A lone arginine, the only basic residue in the site, sits among acidic and hydrophobic side chains on the strands of the target, a minor tail protein from an unclassified Caudoviricetes phage (possibly a single domain of it). The binder is a helical miniprotein of 63 residues. All structures and effects on binding are computed estimates, and none has been tested by experiment.

Target sequence: MSKREQVLNALFARLSALSDVEVKRNAVLPVKIPDKGLIVLRDGNVGEPDVLLSPACYVFHHKAEIEVLIQQEDNADNDAKLDRVLEAIGRIISVDVTLSGLIDYMRAEPPEFIEQPVDGGLTIKGAVVPIVLEYTTTNALL

Starting binder sequence: PTEEEVEKMDQEELKEEYRELAKEYQSRGKKIPRLQLRLFEAALNAGDISRLRFAVKYIMRRM

In silico complex, binder last:
């Protein structure tokens, strides 16, 4: 298993500990958002590595994305529910920025918010949180 | 197209229109957030034509 895949799996495992929201990885979005909300971890953009010499190694600043989708039975509840989920993610990130030493560090970037009204229905409110994952390999595929 | 015309489009027409509107957004220095594009795709996969029509009108209004 590549370093990249180990890192994404470790982050996914930490997010999956959240019980008040459904958590998936790279899933196709459902048309109906689960009542408790949905988190989808996306592989994101690995980016161009920094190349160090002596010895040669590749330092990645991999931007994974955490997508959060909320659709409550009362639209007025969306903001508070989304905020609670984002806070829970923030605590997971801050508890151990090294993923048990698997990476050098991770940090969340500020969320980008979206809304999608639904005709005659309940608005979907969402956020995308980039997570920067810094790790080093000897090869971009390893 | 007008919103009235969008109400008459079928699923394939709505898919094409959304794609054309996304290009127009980009030409104006805007972009449709990726998560919003994924929500449109979910509606396509479900065949939810009402959501497709509303999503197209939504981005038209924000042009």
């Amino acid at each position: 298993m590549s370093k990249r895949e180990q890192v994404l799996n470790a982050l996914f495992a930490r997010l999956s500990a959240l019980s008040d929201v459904e958590v998936k990885r790279n899933a196709v979005l459902p048309v109906k958002i689960p009542d408790k909300g949905l988190i989808v971890l996306r592989d994101g953009n690995v980016g161009e590595p920094d190349v160090l010499l002596s010895p040669a190694c590749y330092v990645f600043h991999h931007k994974a994305e955490i997508e959060v989708l909320i659709q409550q039975e009362d639209n007025a509840d969306n903001d508070a529910k989304l905020d609670r989920v984002l806070e829970a993610i923030g605590r997971i990130i801050s508890v151990d920025v090294t993923l048990s030493g698997l990476i050098d560090y991770m940090r969340a970037e500020p969320p980008e918010f979206i809304e999608q009204p639904v005709d005659g229905g309940l608005t979907i409110k969402g956020a995308v949180v980039p997570i920067v994952l810094e790790y080093t390999t000897t090869n971009a595929l390893l | 197209p007008t919103e009235e015309e969008v109400e008459k489009m079928d699923q394939e027409e709505l898919k094409e229109e959304y794609r054309e509107l996304a290009k127009e957004y980009q030409s104006r220095g805007k972009k449709i957030p990726r998560l919003q594009l994924r929500l449109f795709e979910a509606a396509l996969n479900a065949g939810d034509i009402s959501r497709l029509r509303f999503a197209v009108k939504y981005i038209m209004r924000r042009m």

That arginine is target R42. Binder helix 3 crosses the strands bearing R42, E65, E67, L69 and I114, while helix 4 lies along the target's P117–D119 loop. Each design is compared with the parent sequence, the best so far. Replacements are always in the binder, and the residues they contact belong to the target.

Design 1 combines L to T at position 39, where leucine packs against L29, L69, Q116 and I124, with Y to K at position 58, where tyrosine rests on P117. It underperforms by a wide margin in silico, and no reliable complex is predicted. Both replacements give up nonpolar surface, and either could be responsible.

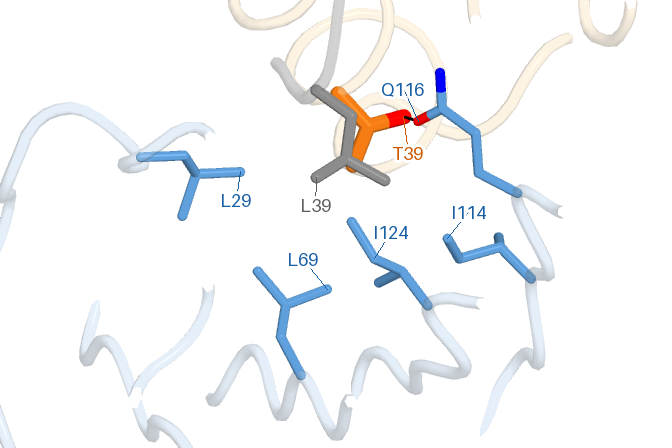
L to T at position 39 near target L29, L69, I114, Q116 and I124, with the old side chain gray, the new one orange and target residues blue. In every panel, a dashed line is a polar contact in that particular model; the description keeps to bonds found in a majority of the models.

Design 2 makes three replacements: L to Y at position 35, R to N at 38 and F to N at 54. L35 nestles among E67, L69, I114 and V128; R38 forms a salt bridge with E67 and lies against L29 and R42; F54 covers P117 and D119. The design greatly underperforms in silico. Its placement is too uncertain to read contacts from, and the three effects cannot be separated.

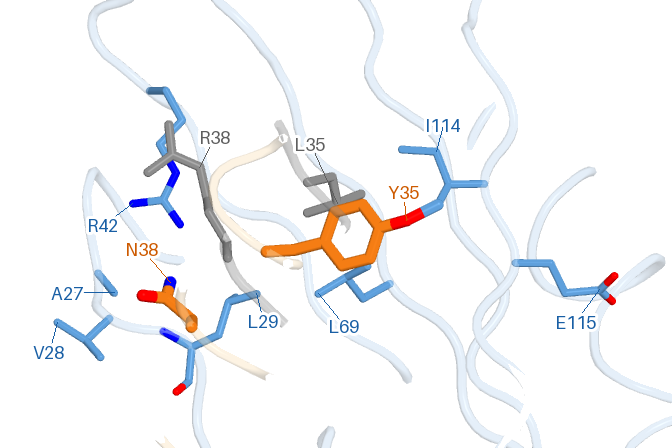
L to Y at position 35 and R to N at 38, with target residues including L29, R42, L69 and I114.

Design 3 changes the same two hydrophobic residues, L to R at position 35 and F to P at 54, and adds A to M at 55, which only grazes Q116. This too heavily underperforms in silico, with no dependable docking. A charge in a largely nonpolar pocket and a proline within helix 4 are both plausible causes.

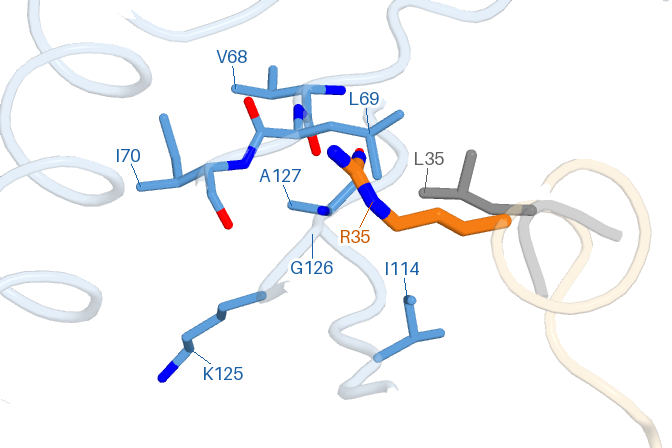
L to R at position 35, overlaid on the parent's pose, with target residues including L69, I114, G126 and A127.

Design 4 introduces Q to L at position 36, A to L at 46 and F to V at 54. The old residues respectively hydrogen-bond to Q116, touch V31, and cover P117 and D119. The combination underperforms in silico. L36 packs on I114 and Q116 without the hydrogen bond, while L46 and V54 keep the same partners. The lost bond or valine's smaller surface may account for the decline.

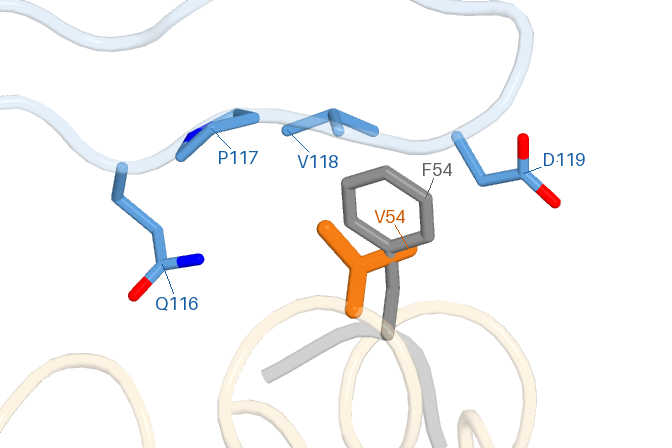
F to V at position 54, beside target Q116, P117, V118 and D119.

Design 5 replaces D with H at position 48, a loop residue that just brushes V31. It outperforms the parent sequence in silico and takes its place. H48 makes only light contact with V31 and V118, so packing explains little. Removing a negative charge near these valines and the acidic D119 may help.

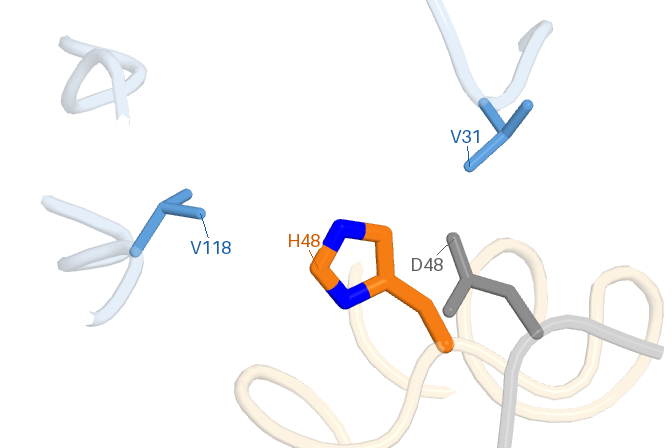
D to H at position 48, near target V31 and V118.

Design 6 pairs A to R at position 42, which lightly touches L29, P30 and V31, with R to G at 53, which skims D119. In silico it underperforms severely, and no trustworthy binding mode emerges. Arginine may crowd the nonpolar loop, and glycine may loosen helix 4.

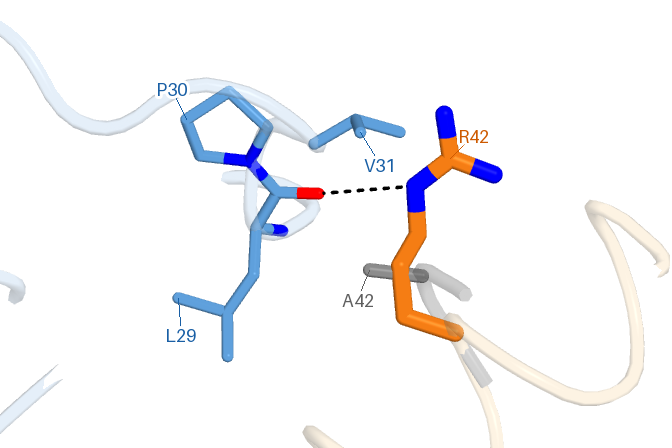
A to R at position 42, facing target L29, P30 and V31.

Design 7 changes I to K at position 49, which has no persistent target contact. It performs about as well as the parent sequence in silico and is not retained. Lysine also stays clear of the target, consistent with a position outside the interface, although binder L35 picks up A127.

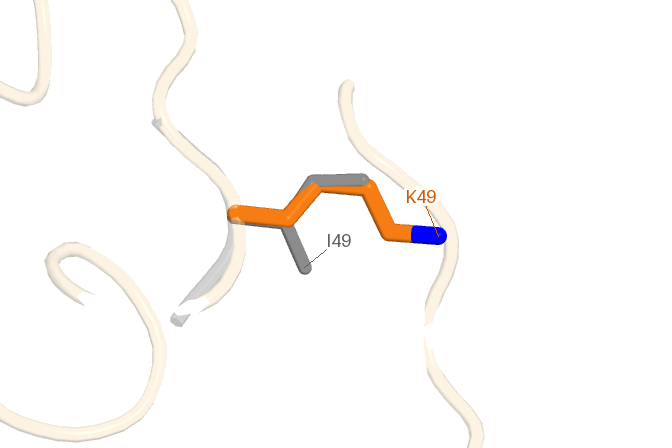
I to K at position 49, with no target residue close enough to draw.

Design 8 replaces R with H at position 38, the residue that bridges to E67 while lying against L29 and the like-charged R42. The design falls far short, underperforming markedly in silico. Histidine keeps the packing and hydrogen-bonds to R42 and E67, but the salt bridge is gone. Pairing with the glutamate appears to be worth more than relief from the nearby positive charge.

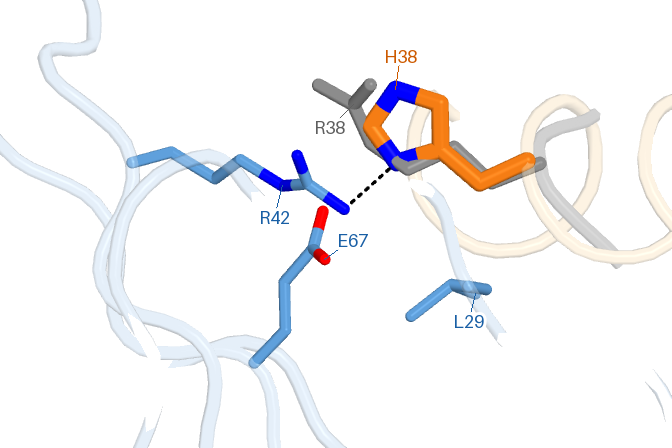
R to H at position 38, among target L29, R42 and E67.

Design 9 substitutes Q to S at position 36, which in the current parent only grazes I114, E115 and Q116. It underperforms substantially in silico. Serine retains just a faint contact with I114, and binder R51 and F54 both lose Q116, though other packing appears elsewhere. Glutamine's reach may help seat the helices around Q116, but its light contacts hardly explain so large a loss.

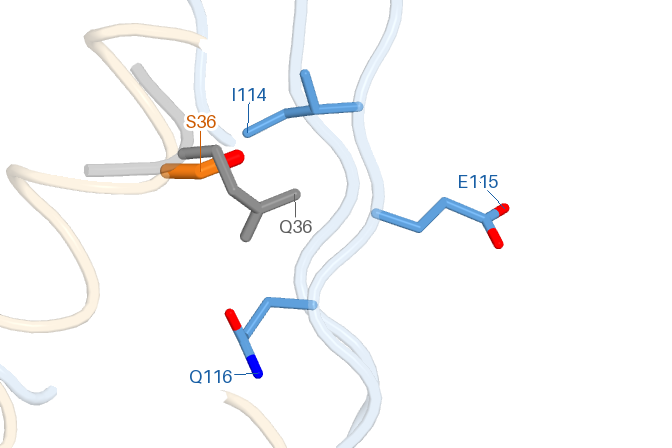
Q to S at position 36, near target I114, E115 and Q116.

Design 10 changes L to F at position 35, in the pocket lined by E67, L69, I114, G126 and V128. In silico, it underperforms by a large margin. Phenylalanine keeps all these partners and adds A127, while binder L39 loses I124. The ring may be too bulky to fit without shifting helix 3, so extra contacts need not mean a better fit.

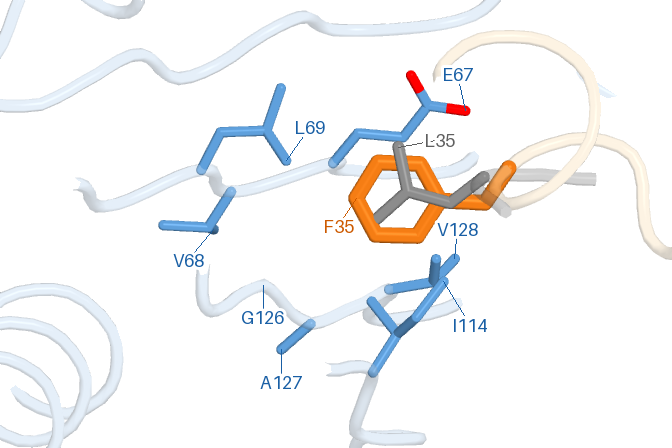
L to F at position 35, with target residues including E67, L69, I114, A127 and V128.

Design 11 exchanges R for L at position 38, the partner of L29, R42 and E67. It underperforms in silico, though less severely than the histidine version. Leucine touches only L29, while binder L39 and F40 gain packing on Q116. The missing salt bridge is again the likely cost, perhaps softened by that packing.

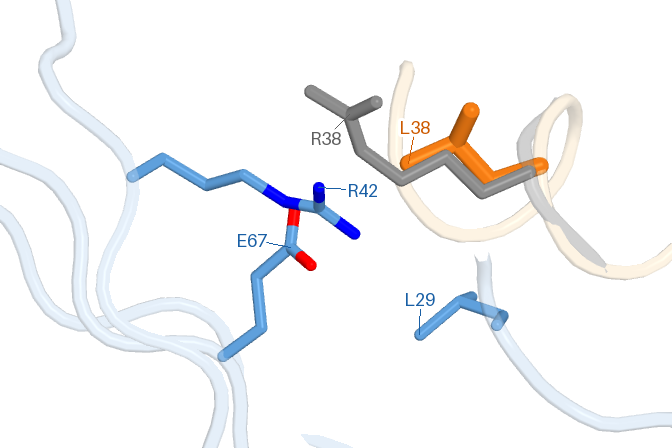
R to L at position 38, beside target L29, R42 and E67.

Design 12 joins L to P at position 35, in the pocket, with F to K at 40, which brushes Q116. The pair strongly underperforms in silico and yields no credible complex. Proline could both distort helix 3 and underfill the pocket, although the lysine may contribute.

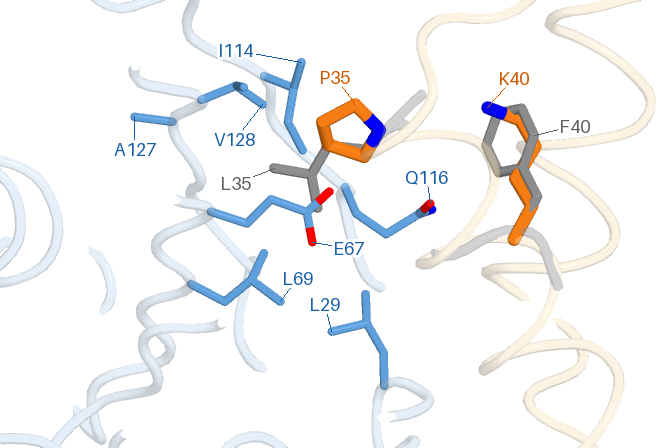
L to P at position 35 and F to K at 40, overlaid on the parent's pose, with target residues including E67, L69, I114 and Q116.

Design 13 combines S to G at position 27, away from the target, with R to I at 51, where arginine hydrogen-bonds to the V31 backbone and packs on Q116 and V118. It roughly matches the parent sequence in silico and is not carried forward. G27 makes no lasting contact, and I51 keeps the packing without the hydrogen bond, suggesting that this bond is dispensable.

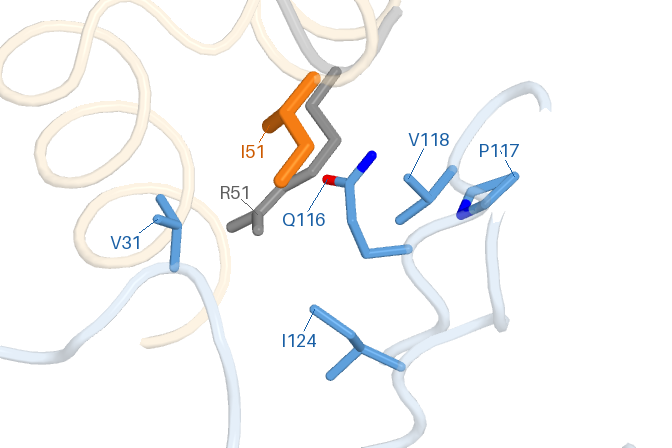
R to I at position 51, with target V31, Q116, P117, V118 and I124.

Design 14 uses R to I at position 51 again, alongside R to K at 34 and F to W at 40. In this parent, R34 only skims E65 and F40 only skims Q116. The design outperforms it in silico and becomes the parent sequence. K34 forms a salt bridge with E65, W40 hydrogen-bonds to Q116, presumably through its indole NH, and I51 packs as in design 13. Binder P33 and Q36 also settle onto I114, and L35 reaches A127. The new polar contacts are plausible sources of the gain, but neither is tested alone.

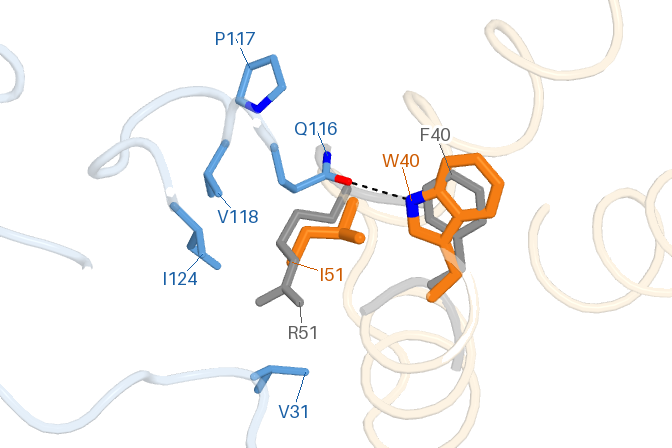
R to I at position 51 and F to W at 40, with target V31, Q116, P117, V118 and I124.

Design 15 brings together A to L at position 22 in helix 2 and K to R at 31 in the following loop, neither of which has a steady target contact. Outperforming the parent sequence in silico, it is adopted. R31 forms a salt bridge with E112, which may extend the interface. L22 remains away from the target but could contribute through the binder's own fold.

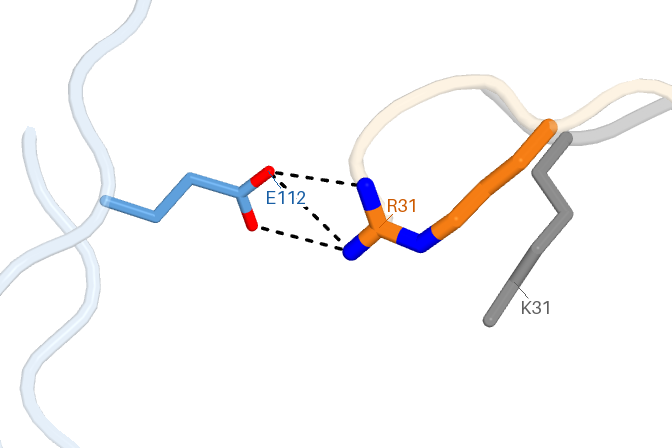
K to R at position 31, near target E112.

Design 16 replaces A with F at position 42, where alanine packs on L29. It underperforms sharply in silico. The ring lies on P30 and V31 instead, binder L39 trades I124 for Q116, and H48 loses V31. As may also happen with arginine, a large side chain here seems to displace the binder.

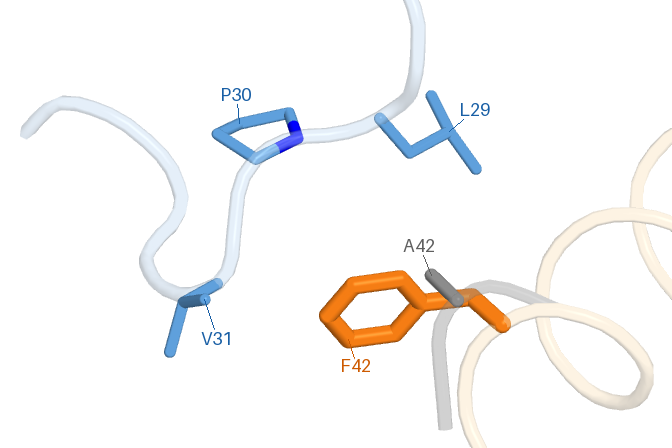
A to F at position 42, against target L29, P30 and V31.

The best sequence overall is design 15, which carries L22, R31, K34, W40, H48 and I51. It far outperforms the starting binder in silico, and its interface is predicted with confidence.

Final binder sequence: PTEEEVEKMDQEELKEEYRELLKEYQSRGKRIPKLQLRLWEAALNAGHISILRFAVKYIMRRM

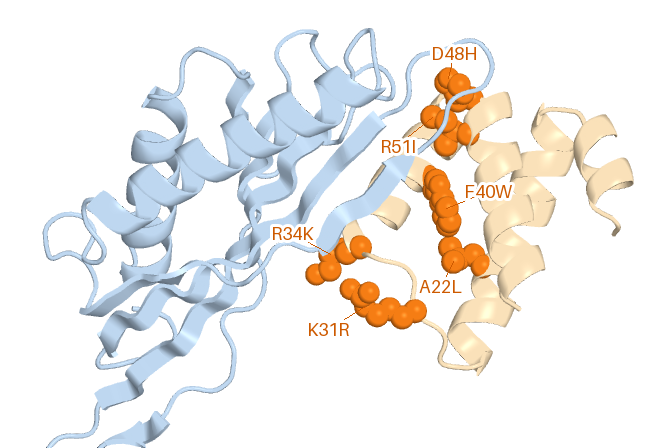
The final complex, with the target pale blue, the binder pale orange and side chains that differ from the start as orange spheres.

For this target, the predictions favor a closely fitted hydrophobic center: leucine at binder position 35 among target L69, I114 and V128, leucine at 39 against L29, L69 and I124, and a small alanine at 42 beside L29. Around it they favor positive side chains facing the glutamates, most clearly R38 for E67, with K34 for E65 and R31 for E112 supported only in combination with other replacements. Binder Q36 and W40 offer hydrogen bonds to target Q116, while I51 and F54 pack along Q116–V118, and histidine is preferred to aspartate at 48. They disfavor an aromatic ring at 35, bulk at 42, a shortened side chain at 36 and loss of the positive charge at 38.